A nanobody for an HxlR-family regulator, swap by swap

A lone phenylalanine sits in a helix at one side of this binding site, near a tyrosine on a strand and a helical face rich in serine and threonine. The target is an HxlR-family DNA-binding transcriptional regulator from Amycolatopsis, possibly just one domain of it, and the binder is a 121-residue nanobody. All the structures here are computer models, and every verdict on binding is a prediction drawn from them, with nothing measured.

The target sequence: MRSTIDLLGRRWTLRIIWELSSSPAGFREMQRRCGNMSSSVLSSRLTELIGARLVAGDAGRYRLTPLGEELVRALQPLQEWNAKWEDELHA

The starting nanobody: QVQLQESGGGLVQAGGSLRLSCAASGTISSIVQMGWYRQAPGKEREFVAAIFDDGLRMYADSVKGRFTISRDNAKNTVYLQMNSLKPEDTAVYYCAVQEFDREYLSAKQYWGQGTQVTVSS

The two are predicted to dock like this:
Amino acid sequence: MRSTIDLLGRRWTLRIIWELSSSPAGFREMQRRCGNMSSSVLSSRLTELIGARLVAGDAGRYRLTPLGEELVRALQPLQEWNAKWEDELHA
Amino acid sequence: QVQLQESGGGLVQAGGSLRLSCAASGTISSIVQMGWYRQAPGKEREFVAAIFDDGLRMYADSVKGRFTISRDNAKNTVYLQMNSLKPEDTAVYYCAVQEFDREYLSAKQYWGQGTQVTVSS
Repeated sequence: MRSTIDLLGRRWTLRIIWELSSSPAGFREMQRRCGNMSSSVLSSRLTELIGARLVAGDAGRYRLTPLGEELVRALQPLQEWNAKWEDELHA
Repeated sequence: QVQLQESGGGLVQAGGSLRLSCAASGTISSIVQMGWYRQAPGKEREFVAAIFDDGLRMYADSVKGRFTISRDNAKNTVYLQMNSLKPEDTAVYYCAVQEFDREYLSAKQYWGQGTQVTVSS
């Protein structure tokens, strides 16, 4: 659990994983999807995600690996909790 | 540890070309990214280009279309082909390598000593 927190708790990391769960993206497209994140920051986050085997490059695009897809599925209870939380905020 | 050796800098006329090389040695199995930054006098160091171990390439907008990054995985060497050089490309160019540190799950950056590129008008 500590390794998961250390990795996923870095700024932009969960955002990148989430964006790639929707569709693969190239480097510039990822920057745009993530609010024009700097090239230096995106570069480091991709290095970390590729090293952690959650992301891979293919044909000029980044995509989640099968392990990265498993991580997204493991986060589903958090998504369900978030939906309830947003309902409370808008009540 | 990773050791970096740059080469290929020099003086060139505007419109000319240069090719930079950077060879990595040492504990190189964890290298995920190799690339280049540059620093002109009185300016901050800026990103130029990078290539990941899967072949995906990145470029700063200021060099896109003029510079090409490539990598020889067998030699652990990154190259920067610089075409259509302009006086504003004058800078010290630094090789930059990122490895994945498994202990901290983080990128670890290594820098070369730098090589001077001077573009005269």

Residues are numbered straight along each chain, without an antibody numbering scheme. Every swap is in the nanobody, and each mutant is built from and compared with the current lead, which at first is the starting design.

The first mutant combines V32H in CDR1 with Y104R and S106G in CDR3. V32 rests on the target's T47, Y104 has a backbone hydrogen bond with its R10, and S106 grazes R10 and E48. The trio is predicted to be damaging. No reliable bound arrangement emerges, so there are no new contacts to read and no single swap to blame.

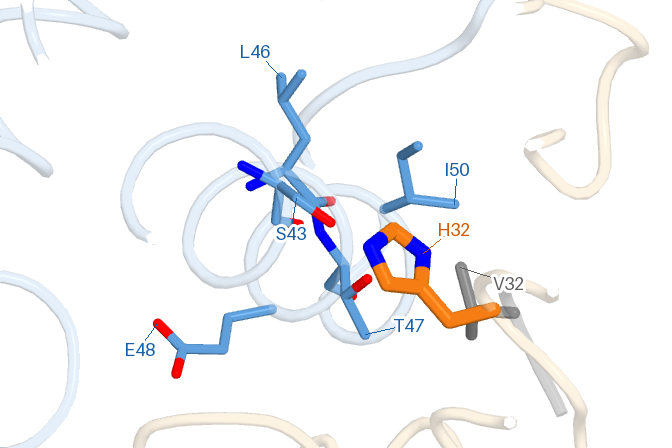
V32H overlaid on the earlier pose near target L46, T47 and I50, with the old side chain gray, the new one orange and the target blue. Dashes in these pictures mark polar contacts in a single prediction; a bond that most other predictions lack is treated as absent in the text.

L105G and A107V both alter CDR3. L105 lies against the target's S3 and L7, with a backbone hydrogen bond to R10, while A107 nestles among S44, T47 and E48, with a backbone hydrogen bond to E48. The predicted effect is negative, and the model cannot place the nanobody with confidence. Glycine may loosen the loop, or valine may crowd alanine's niche.

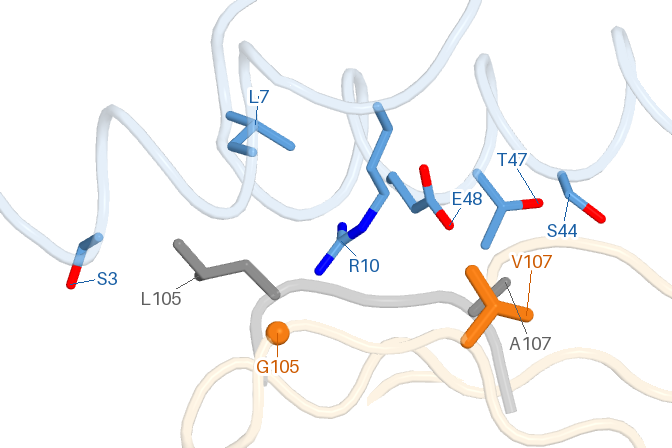
L105G and A107V overlaid on the earlier pose, with target S3, L7, R10, S44, T47 and E48.

F100Y adds a hydroxyl to a CDR3 ring that covers the target's E48, G51 and A52. This is predicted to diminish binding. The complex is again too uncertain to read, though a polar tip may fit poorly against glycine and alanine.

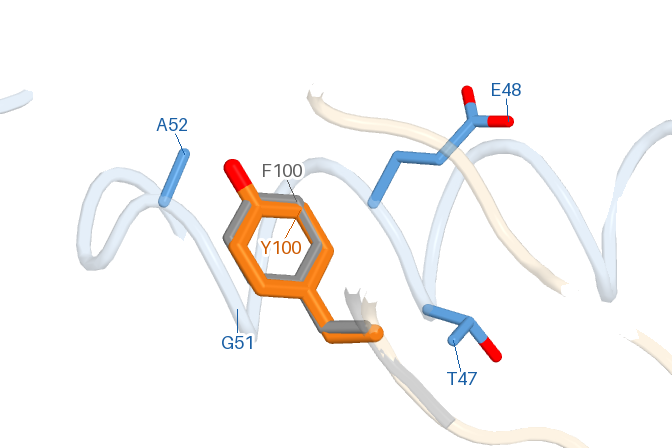
F100Y beside target E48, G51 and A52.

Next come Q33M in CDR1 and L56M in CDR2. Q33 hydrogen-bonds to the target's S43, and L56 leans on G60 and Y62. The pair is predicted to be advantageous and becomes the current lead. M33 only brushes S43 and T47, but the nanobody's Q98 picks up a hydrogen bond to S43, and M56 extends its reach to the target's G57 and R61. Flexible methionine may follow that surface more closely than leucine, though either swap could account for the gain.

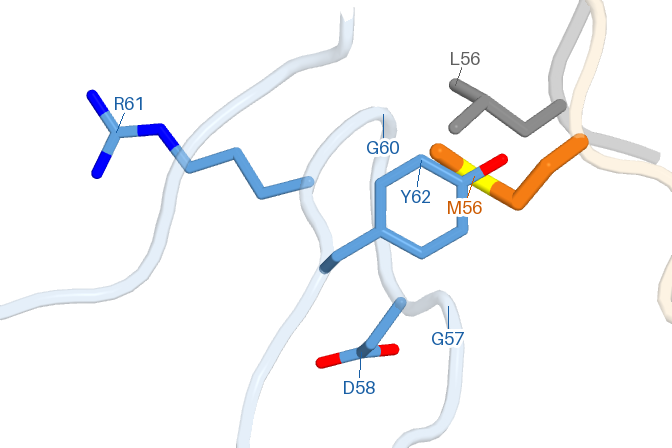
L56M with target G57, G60, R61 and Y62.

F52V shrinks a CDR2 residue that now touches the target's S43, L46 and I50. The predicted effect is negative. Valine scarcely reaches I50 and Y62, and although some contacts form elsewhere, the nanobody's Q98 loses its hydrogen bonds to S43 and T47. Valine is probably too short for this hydrophobic patch.

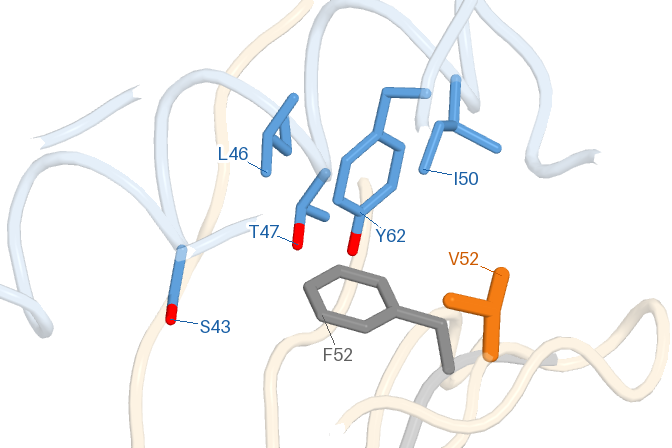
F52V among target S43, L46, I50 and Y62.

S106Q lengthens the CDR3 serine that skims the target's R10 and E48. It is predicted to be tolerated, with essentially no change, and the current lead stays. Glutamine is just as loosely engaged, suggesting that this side chain contributes little. The nanobody's R102 also comes near the target's like-charged R53.

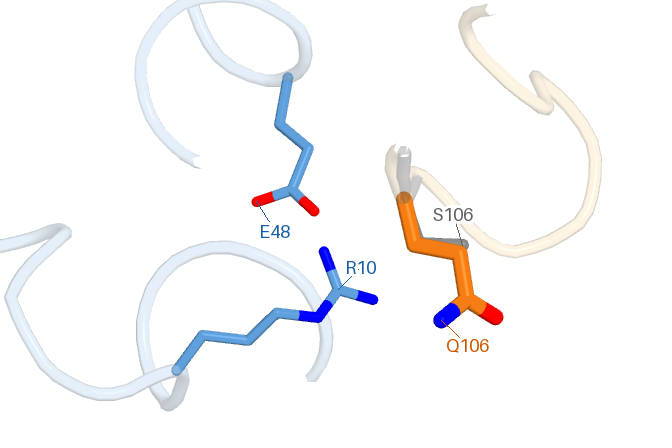
S106Q near target R10 and E48.

M58D puts an acid in CDR2 where methionine meets the target's phenylalanine, F27. The swap is predicted to be severely damaging, and no trustworthy complex results. In this setting, aspartate may give up a greasy contact without finding polar partners for its charge.

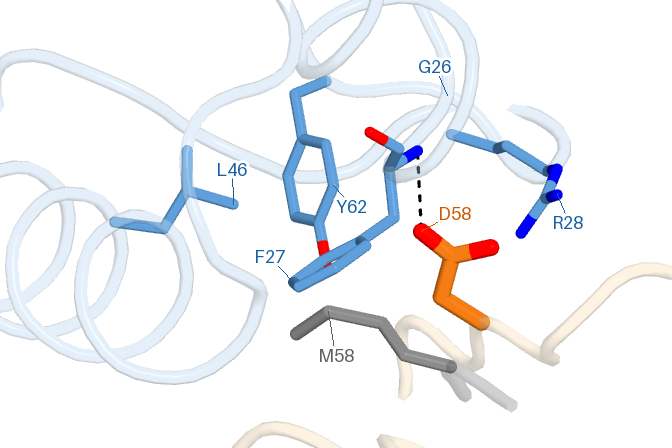
M58D with target G26, F27, R28 and Y62.

F100Y returns, this time on the lead carrying M33 and M56, where F100 still covers the target's E48, G51 and A52. It is predicted to diminish binding. This time the complex is readable: tyrosine keeps E48 and G51 but loses A52, which fits the idea that the hydroxyl disturbs how the ring sits.

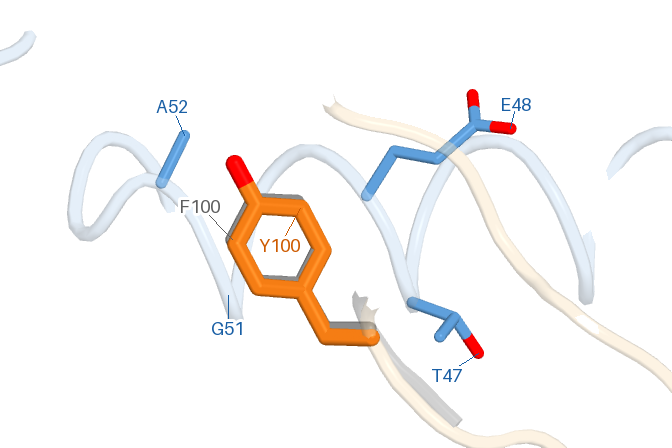
F100Y with target T47, E48, G51 and A52.

F100D replaces the same ring, over the same target residues, with a short acid. The predicted effect is strongly negative, and the model finds no convincing placement. Aspartate removes a broad nonpolar surface and would put negative charge near the target's E48, both plausible costs.

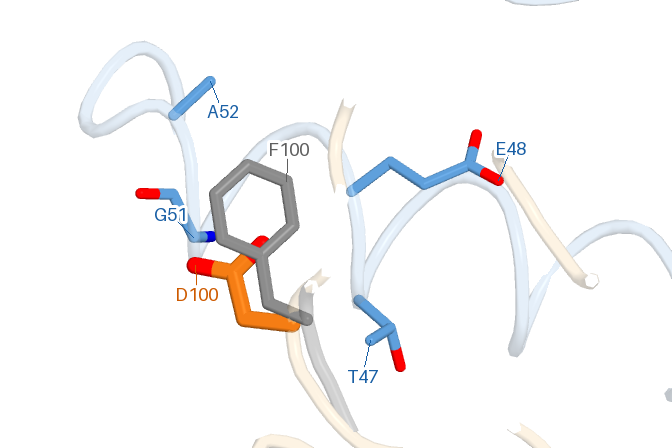
F100D overlaid on the earlier pose beside target E48, G51 and A52.

M56F and M58D change CDR2 together. M56 spans the target's G57, G60, R61 and Y62, while M58 touches F27. The combination is predicted to diminish binding sharply and yields no dependable structure. M58D alone fares similarly on this lead, so little can be learned about phenylalanine at 56.

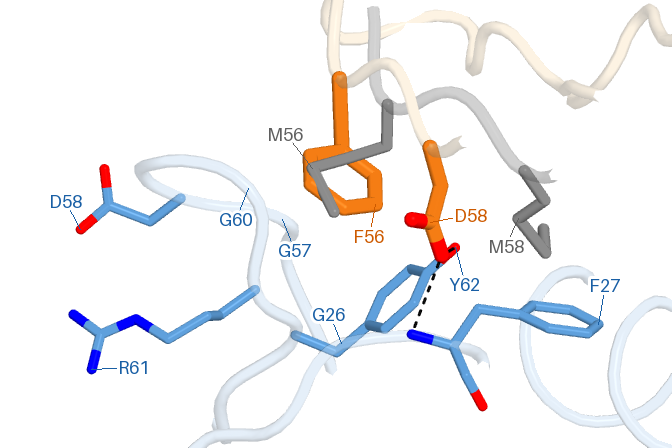
M56F and M58D with target F27, G57, G60, R61 and Y62.

Q98F, in CDR3, replaces a glutamine that hydrogen-bonds to the target's S43, S44 and T47. It is predicted to boost binding and joins the current lead. The ring lies against those same residues, while the nanobody's framework gains hydrogen bonds from Y37 to S43 and from R45, through backbone, to S39. Some contacts go, including the nanobody's F52 with the target's L46. Serine and threonine have carbon surfaces as well as hydroxyls, and covering them, together with the new framework bonds, may outweigh the losses.

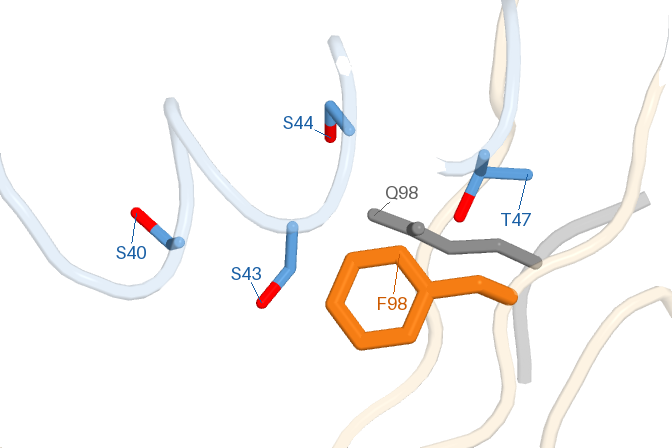
Q98F against target S43, S44 and T47.

F52I changes the CDR2 ring, which by now rests on the target's I50 and Y62. The predicted effect is positive, and the swap is carried forward. Isoleucine keeps I50, and the nanobody's M33 settles onto T47, though F98 leaves S44. The contacts do not clearly explain the gain. Isoleucine may offer reach that valine lacks with less bulk than phenylalanine, but valine was tried on a different lead.

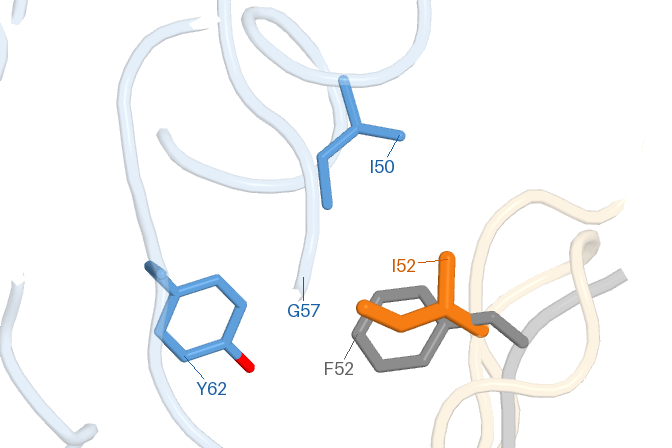
F52I with target G57, I50 and Y62.

Y104S and L105G trim neighboring CDR3 residues. Both originals have backbone hydrogen bonds with the target's R10, and L105 also touches S3. The mutant is predicted to be highly damaging. S104 has no stable contact and G105 only grazes R10. The large side chains may hold the loop in the shape those backbone bonds require.

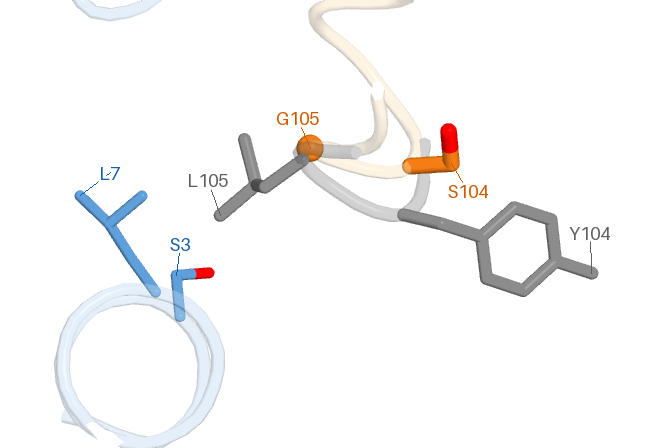
Y104S and L105G near target S3 and L7.

L105G is then tried alone, removing the leucine that touches the target's S3 and bonds through backbone to R10. A large drop in binding is predicted. Glycine merely brushes E48, the unchanged Y104 loses its own bond to R10, and framework W111 leaves the target's S40. Losing leucine is enough to do this, probably because it both supplies contact and steadies the loop.

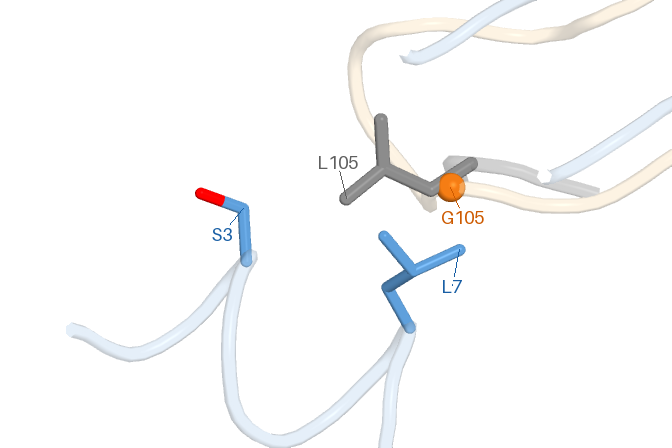
L105G with target S3 and L7.

The next mutant combines M56N and M58D in CDR2 with Q109E in CDR3. M56 now touches the target's G57 and D58, M58 has shifted onto G60, R61 and Y62, and Q109 hydrogen-bonds to S44. The set is predicted to be advantageous and becomes the current lead. N56 hydrogen-bonds to the target's backbone from D58 through R61. The nanobody's D58 bonds to the backbone of F27 and touches G26, G60 and Y62, while E109 sits only loosely by S40 and S44.

Short polar side chains suit exposed backbone, which may explain the gain. Aspartate at 58 is predicted to be very damaging in earlier mutants, so its value appears to depend on context. That could mean N56, E109, or a pose altered by F98 and I52; no mutant separates them.

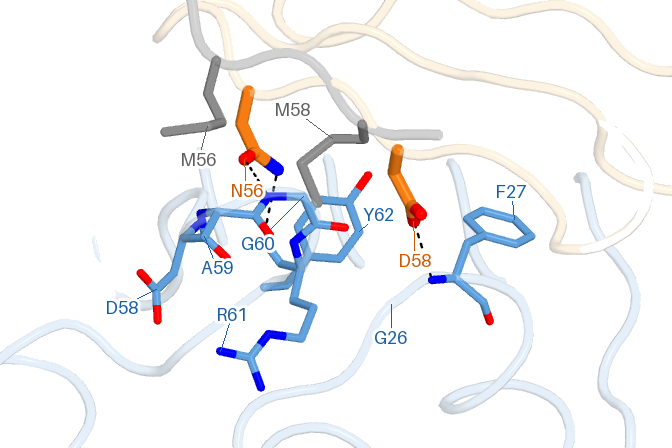
M56N and M58D with target G26, F27, the stretch from D58 to R61, and Y62.

I31V, I52F and L105G reach across all three CDRs. I31 has no lasting target contact, I52 lies against the target's I50 and Y62, and L105 still engages S3 and R10. The predicted effect is strongly negative, with no credible complex. L105G could be sufficient, given its earlier solo result, and undoing F52I may add to the cost.

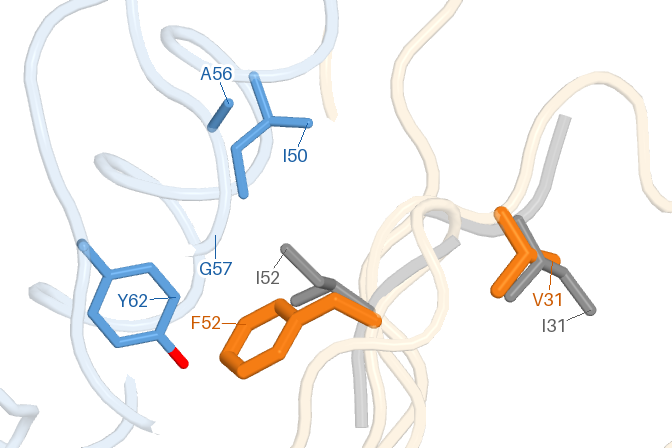
I31V and I52F overlaid on the earlier pose, with target I50, A56, G57 and Y62.

The best design overall carries Q33M, F52I, L56N, M58D, Q98F and Q109E. Its interface is modeled with confidence, and it is predicted to bind far better than the start.

The final nanobody: QVQLQESGGGLVQAGGSLRLSCAASGTISSIVMMGWYRQAPGKEREFVAAIIDDGNRDYADSVKGRFTISRDNAKNTVYLQMNSLKPEDTAVYYCAVFEFDREYLSAKEYWGQGTQVTVSS

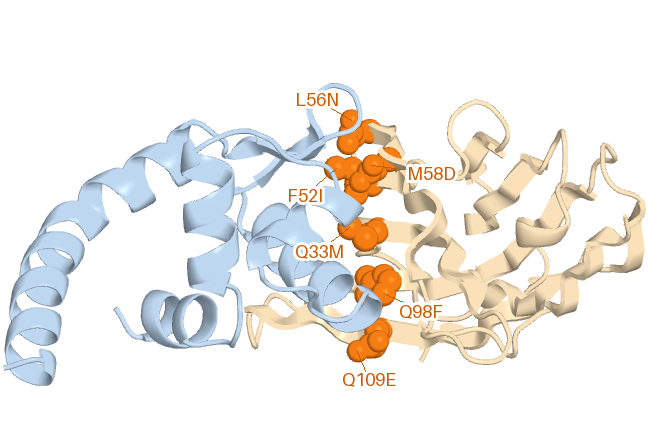
The final complex, with the target pale blue, the nanobody pale orange and side chains that differ from the start as orange spheres.

For this target, the predictions favor nonpolar cover along the helix from S43 to G51. On the nanobody, that means phenylalanine at 98 and 100, isoleucine at 52, and supporting contact from V32, M33 and the small A107. They favor keeping L105, which appears to hold CDR3 against the target's R10. At the target's D58 to R61 stretch and the backbone of F27, they favor short hydrogen-bonding side chains, N56 and D58, in the combination that includes E109. The framework contributes too, with Y37 bonded to the target's S43, F47 against F27 and R28, and E46 in a salt bridge with R28.

The predictions argue against glycine at nanobody position 105, tyrosine or aspartate at 100, valine at 52, and aspartate at 58 without its supporting context. Position 106 accepts serine or glutamine about equally.